# Reading the interface of a minibinder against an Apibacter monooxygenase

The starting design is an 85-residue minibinder that sets its strands and helices against an Apibacter monooxygenase, possibly a single domain of it. All structures here are modeled, so every effect on binding is a prediction rather than a measurement.

Target: MILIQLSFDFPPSMMGEELVKVGKDLADSINNEAGFISKIWTENPETGKAGGIYLFENKETAENYMDMHAKRIQGLGIEKFDVQYFSVNETLSKINRGI

Starting binder: SEYEYFVEFEKENGRYKVYLYRKPIGDDSDDYEELPPQYFSLRMVELIIAHVYLRRQIRLNKKGKKRRKYERMLEELRRMMSGLM

In silico complex, binder last:
């Protein structure tokens, strides 16, 4: 199980309810992606960062999705974003209902 | 959102440095929170400026024909922006 941490600059004025309005279709569509488990949408209007915490079944499906998503983000004028990949400690994470 | 936003920008090295300010809606003080500056392409700057402007106009026009016009324009802007995330 692979966790992706995505972060990028995003205007605080477009966060909150505005993000829900622009992000709903994308949130719906990701449910059909190969290997997708879950996503927590993240935003911090104080730092101007937006992004997500993703869970995928394996590294291949996680990387395939993020490569496609990165191209979409870059094509729309967001050129700087941070992507980090982590293995999930499933035994410990299940104890705390993280998975 | 519970904030009113204000935007200033300057061109820097082929990109745009965007200064964002905000205060809570209904706050009558002259105090604004300065957010860390961000760098965006010209296209994103245009969308940010339009977004901030339309939200303000909707708030200033409580009802009527002007409000409905600005609301439709904001909906169109949101559709254009939907691919940024």
């Amino acid at each position: 199980m692979i966790l992706i941490q995505l972060s990028f600059d995003f205007p605080p004025s477009m966060m909150g309810e505005e993000l829900v309005k622009v992000g709903k279709d994308l949130a719906d569509s990701i449910n059909n992606e190969a290997g997708f488990i879950s996503k927590i949408w993240t935003e911090n209007p104080e730092t101007g960062k937006a992004g997500g915490i993703y869970l995928f079944e394996n590294k291949e499906t996680a990387e395939n999705y993020m490569d496609m998503h990165a191209k979409r983000i870059q094509g729309l004028g967001i050129e700087k974003f941070d992507v980090q990949y982590f293995s999930v400690n499933e035994t410990l994470s299940k104890i705390n209902r993280g998975i | 959102s519970e904030y009113e936003y204000f935007v200033e920008f300057e061109k820097e090295n082929g990109r745009y440095k965007v200064y964002l300010y905000r205060k809570p809606i209904g706050d009558d003080s002259d105090d604004y929170e300065e957010l860390p500056p961000q760098y965006f392409s010209l296209r994103m700057v245009e969308l940010i400026i339009a977004h901030v402007y339309l939200r303000r106009q909707i708030r200033l026009n409580k009802k009527g024909k002007k409000r409905r016009k600005y609301e439709r324009m904001l909906e169109e802007l949101r559709r254009m922006m939907s691919g940024l995330m």

The binder's Tyr5, Leu20, Leu35, Gln38, Phe40 and Ile48 gather around the target stretch from Asp9 to Met14, mostly loop. Binder His51 and Arg78 meet Glu18 on a target helix, while binder Met44 and Leu84 rest against target Ile78 and Leu76, respectively. Each step alters the working design, the best one so far.

## Arg22 to Lys and Phe40 to His

What follows from changing these strand residues together? The pair is expected to hurt badly. Binder Arg22 only grazes target Pro45 and Glu46, whereas Phe40 covers target Asp9, Phe10 and Pro11. The variant cannot be placed reliably. A more polar ring may suit that patch poorly, but neither swap is tested alone.

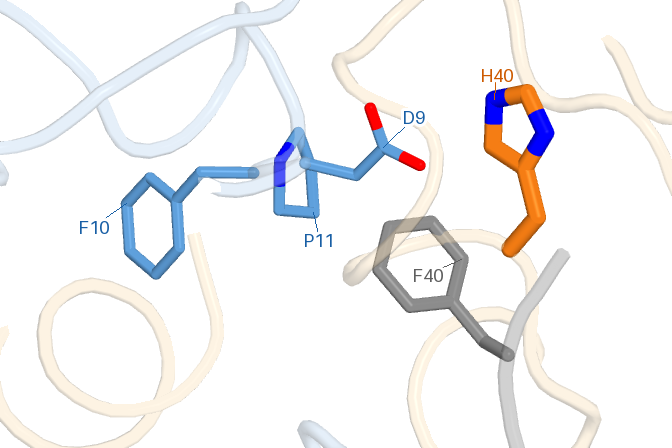
Phe40 (gray) to His (orange), overlaid on the earlier pose beside target Asp9, Phe10 and Pro11 (blue). These views use one predicted model apiece and draw its polar contacts as dashes; the description keeps to bonds found in a majority of the models.

## His51 to Gln

Can an amide stand in for this helix histidine? It is far inferior by the score. His51 lies against target Met14 and Glu18, and with glutamine the binder's placement is uncertain. The ring may supply packing that a flexible chain cannot.

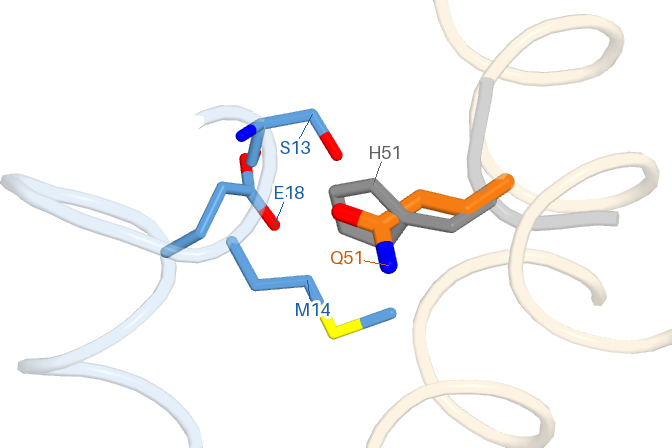
His51 to Gln, overlaid near target Ser13, Met14 and Glu18.

## Tyr5 to Val

How does valine fare in the first strand? The swap is expected to hurt. Tyr5 touches target Pro12 and Ser13, while the variant has no dependable pose. Valine suits strands but may lack the reach.

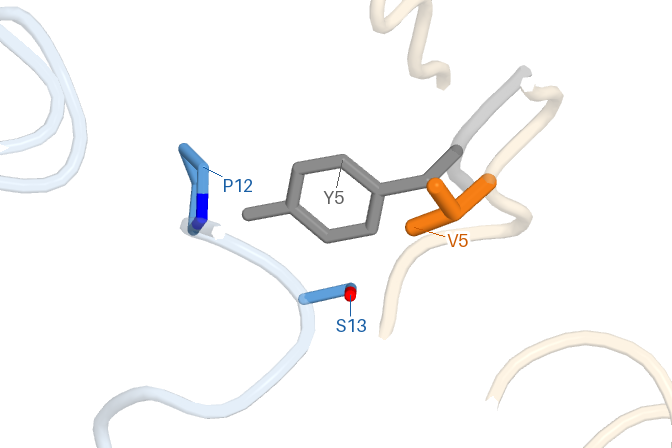
Tyr5 to Val beside target Pro12 and Ser13.

## Arg22 to Tyr

What if a ring replaces this charge in the second strand? By the score, it is inferior. Arg22 merely brushes target Pro45 and Glu46, and tyrosine's contacts are uncertain, which leaves the result unexplained.

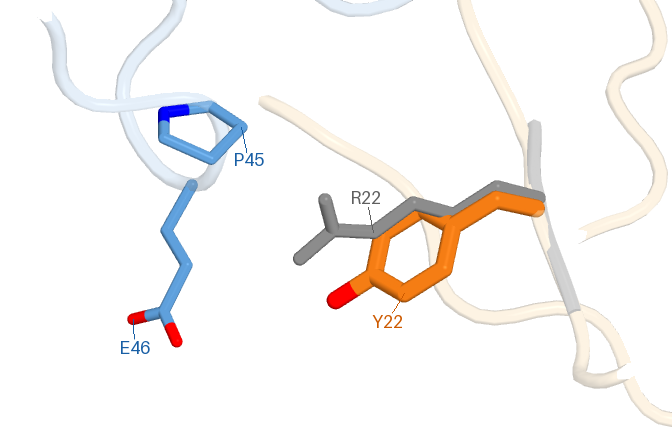
Arg22 to Tyr, overlaid near target Pro45 and Glu46.

## Tyr5 to Met

Does a long, flexible side chain suit position 5? Methionine is inferior by the score. Tyrosine's contact with target Pro12 and Ser13 gives way to an unsettled pose. Taken with valine, this suggests that hydrophobicity alone cannot replace the ring.

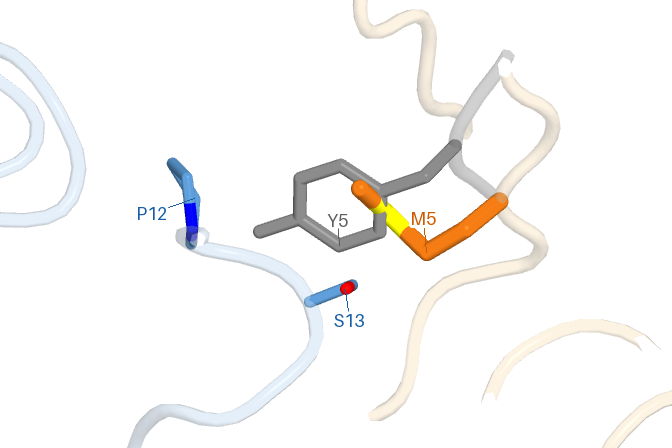
Tyr5 to Met beside target Pro12 and Ser13.

## Met85 to Gly

What happens with glycine at the binder's tail? It is expected to hurt greatly. Met85 nestles among target Phe8, Phe10, Leu19 and Trp41, with a backbone hydrogen bond to His69. The variant finds no convincing position, plausibly because a hydrophobic anchor is gone.

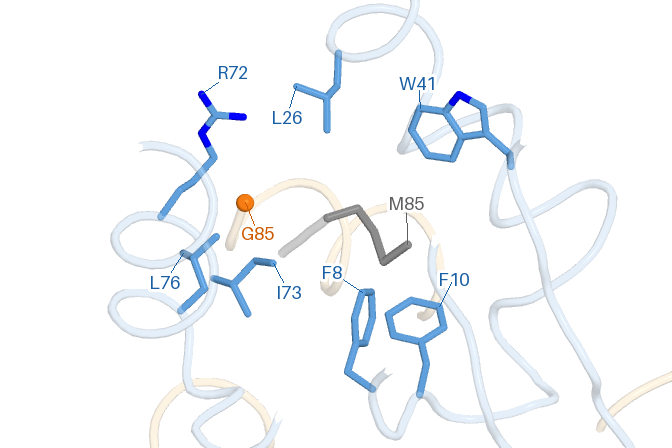
Met85 to Gly, overlaid near target Phe8, Phe10, Leu26 and Trp41.

## Leu35 to Phe

How does this binder loop take an aromatic ring? The swap is expected to help and enters the working design. Leucine touches target Pro12, while phenylalanine reaches Pro45 too. Aromatic faces pack well against prolines, a likely source of the gain. Elsewhere, binder Arg43 picks up target Gly77, though binder Tyr5 leaves Pro12.

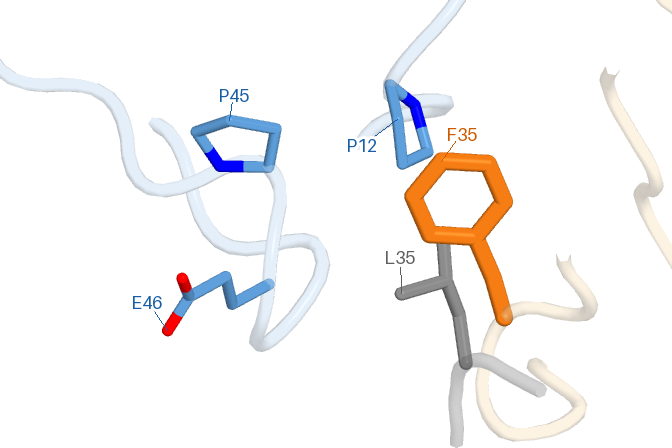
Leu35 to Phe with target Pro12, Pro45 and Glu46.

## Arg43 to Trp

Will tryptophan serve in the first helix? It proves far inferior by the score. Arg43 hydrogen-bonds to the backbone of target Gly75 and lies along Leu76 and Gly77. No trustworthy pose emerges with tryptophan, whose rigid bulk may be unable to copy that arrangement.

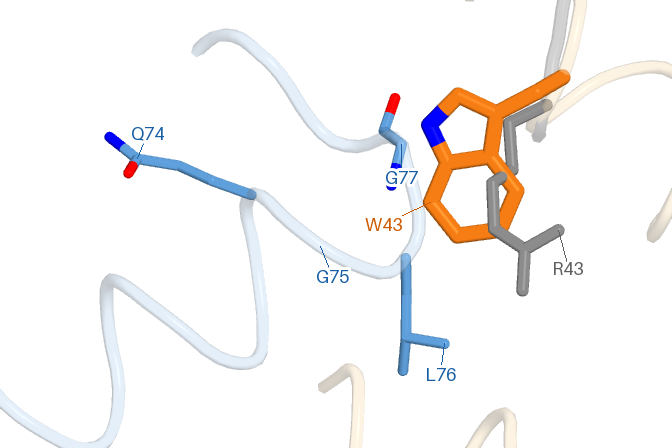
Arg43 to Trp, overlaid near target Gly75, Leu76 and Gly77.

## Arg43 to Ile

What about a smaller hydrophobic residue there? This step is also expected to hurt severely. Isoleucine's side chain cannot bond to target Gly75, and the docking becomes uncertain. Both replacements suggest a need for arginine's long reach and polar tip.

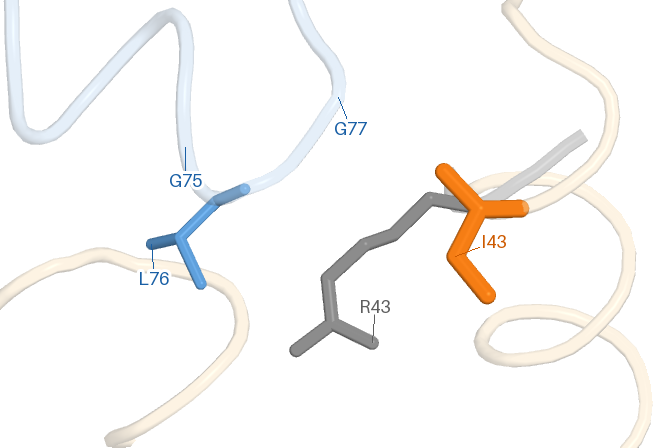
Arg43 to Ile, overlaid near target Gly75, Leu76 and Gly77.

## Leu47 to Phe

What does a ring do one helical turn along? It is far superior by the score, and the working design keeps it. Leucine scarcely reaches target Leu76, whereas phenylalanine sits against it, probably filling a hydrophobic gap. Binder Gln38 gains a backbone partner in target Phe10 and binder Met44 meets Pro11, although binder Leu84 loses some packing.

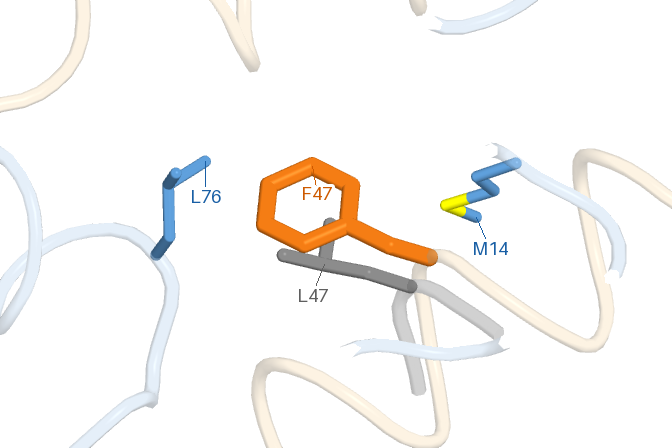
Leu47 to Phe with target Met14 and Leu76.

## Ile48 to Trp

How does added bulk fare next door? It is expected to hurt. Ile48 touches target Pro11; tryptophan adds Pro12, Met14 and a hydrogen bond to Ser13. However, binder Ser41 loses its bond to target Gly77, and binder Glu33 approaches the similarly charged target Glu46. Those costs may outweigh the new contacts.

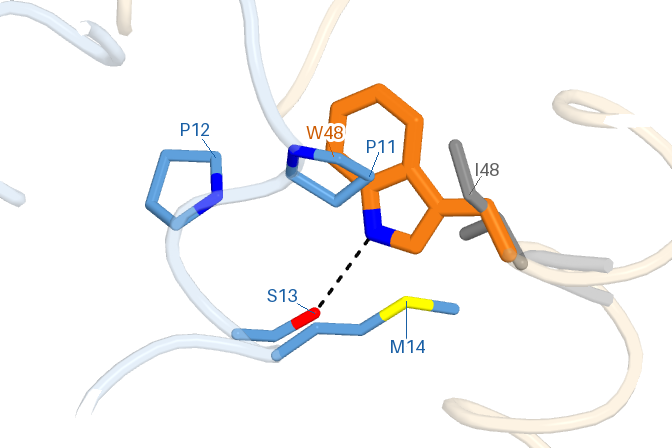
Ile48 to Trp along target Pro11, Pro12, Ser13 and Met14.

## Gln38 to Trp

Does the third strand favor an amide or a large ring? Tryptophan is inferior by the score. Gln38 hydrogen-bonds to the target backbone at Phe10 and Gly48. Tryptophan instead leans on Asp9, Pro11, Pro12 and Gly48, apparently a poor trade for those bonds.

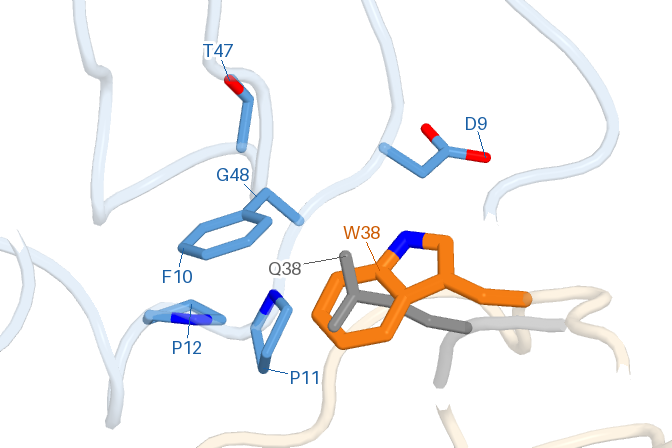
Gln38 to Trp near target Asp9, Phe10, Pro11, Pro12 and Gly48.

## Phe40 to Met and Leu84 to Phe

What comes of removing one ring and adding another? The combination is expected to hurt substantially. Of Phe40's target partners, Asp9, Phe10 and Pro11, methionine keeps only Pro11. Binder Phe84 touches target Gly75 and Leu76 just as leucine does, and the overall pose shifts. Thinner packing at position 40 may contribute, but the effects cannot be separated.

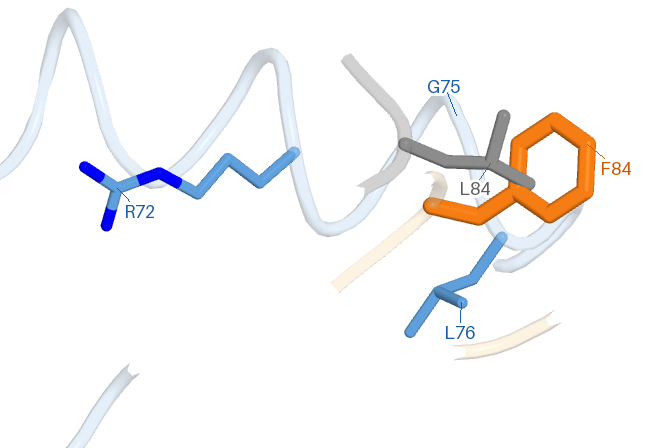
Leu84 to Phe beside target Arg72, Gly75 and Leu76.

## Phe35 to Tyr and Met85 to Leu

How do these loop swaps fare together? The pair is superior by the score, and both are carried forward. Tyr35 preserves the ring's contacts with target Pro12 and Pro45. Met85 by now rests on target Arg72; leucine reaches the hydrophobic Leu26 and makes a backbone hydrogen bond to Arg72. The backbones of binder Ser41 and target Gly77 also pair up. Neither swap can claim the gain alone.

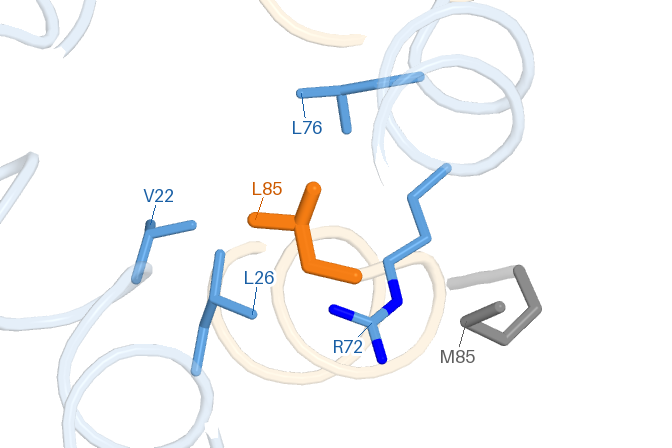
Met85 to Leu, with the old binder overlaid on the new pose, near target Val22, Leu26, Arg72 and Leu76.

## His51 to Leu

Is a nonpolar side chain suitable at position 51? Leucine is expected to hurt. It still touches target Met14 and Glu18 but lacks the hydrogen bond that histidine now makes to Glu18. A new salt bridge from binder Arg55 to that glutamate apparently does not compensate.

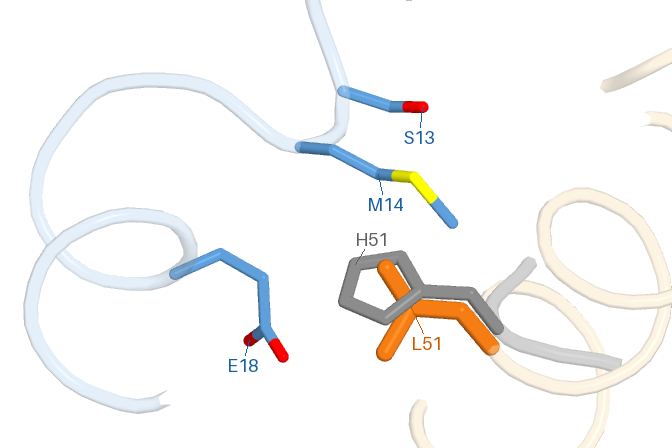
His51 to Leu beside target Ser13, Met14 and Glu18.

## His51 to Arg

What does a positive charge do at the same site? By the score, arginine is far inferior. Histidine's packing and its bond to target Glu18 give way to an unreliable pose. With glutamine and leucine also falling short, the compact polar ring seems to matter more than complementary charge.

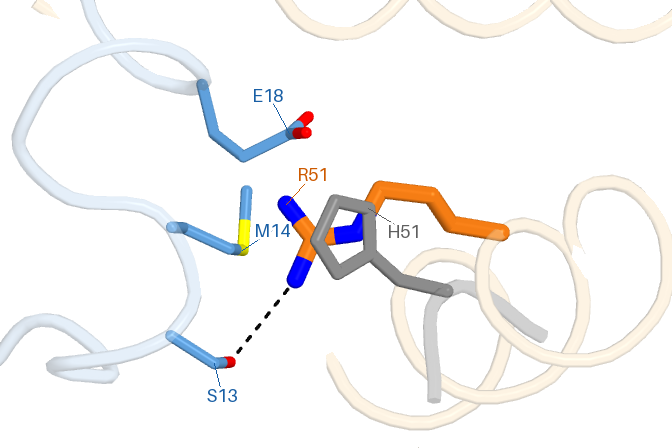
His51 to Arg, overlaid near target Ser13, Met14 and Glu18.

## What this target asks of a binder

The best design carries Leu35 to Tyr, Leu47 to Phe and Met85 to Leu. It is far superior to the start by the score, with a confidently predicted interface.

Final binder: SEYEYFVEFEKENGRYKVYLYRKPIGDDSDDYEEYPPQYFSLRMVEFIIAHVYLRRQIRLNKKGKKRRKYERMLEELRRMMSGLL

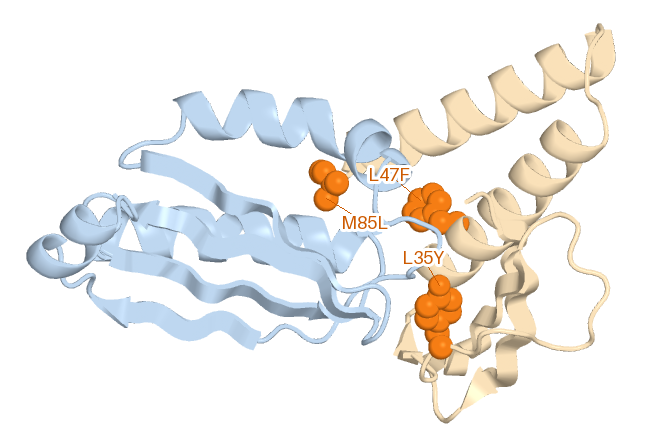
The final complex, with the target pale blue, the binder pale orange and side chains that differ from the start as orange spheres.

The predictions favor aromatic rings at binder position 47 against target Leu76, at 35 against Pro12 and Pro45, and at 5 beside Ser13. They also support Phe40 over target Asp9 to Pro11, though only paired swaps test it. Binder Met44 and Met81 supply further hydrophobic packing, and position 85 appears to need a hydrophobic side chain.

Among polar residues, the models prefer binder Gln38 and Arg43 bonding to the target backbone, and His51 facing target Glu18. They argue against replacing these, against glycine at 85, and against tryptophan at 48. Extra bulk appears to pay where it closes a gap while sparing existing hydrogen bonds.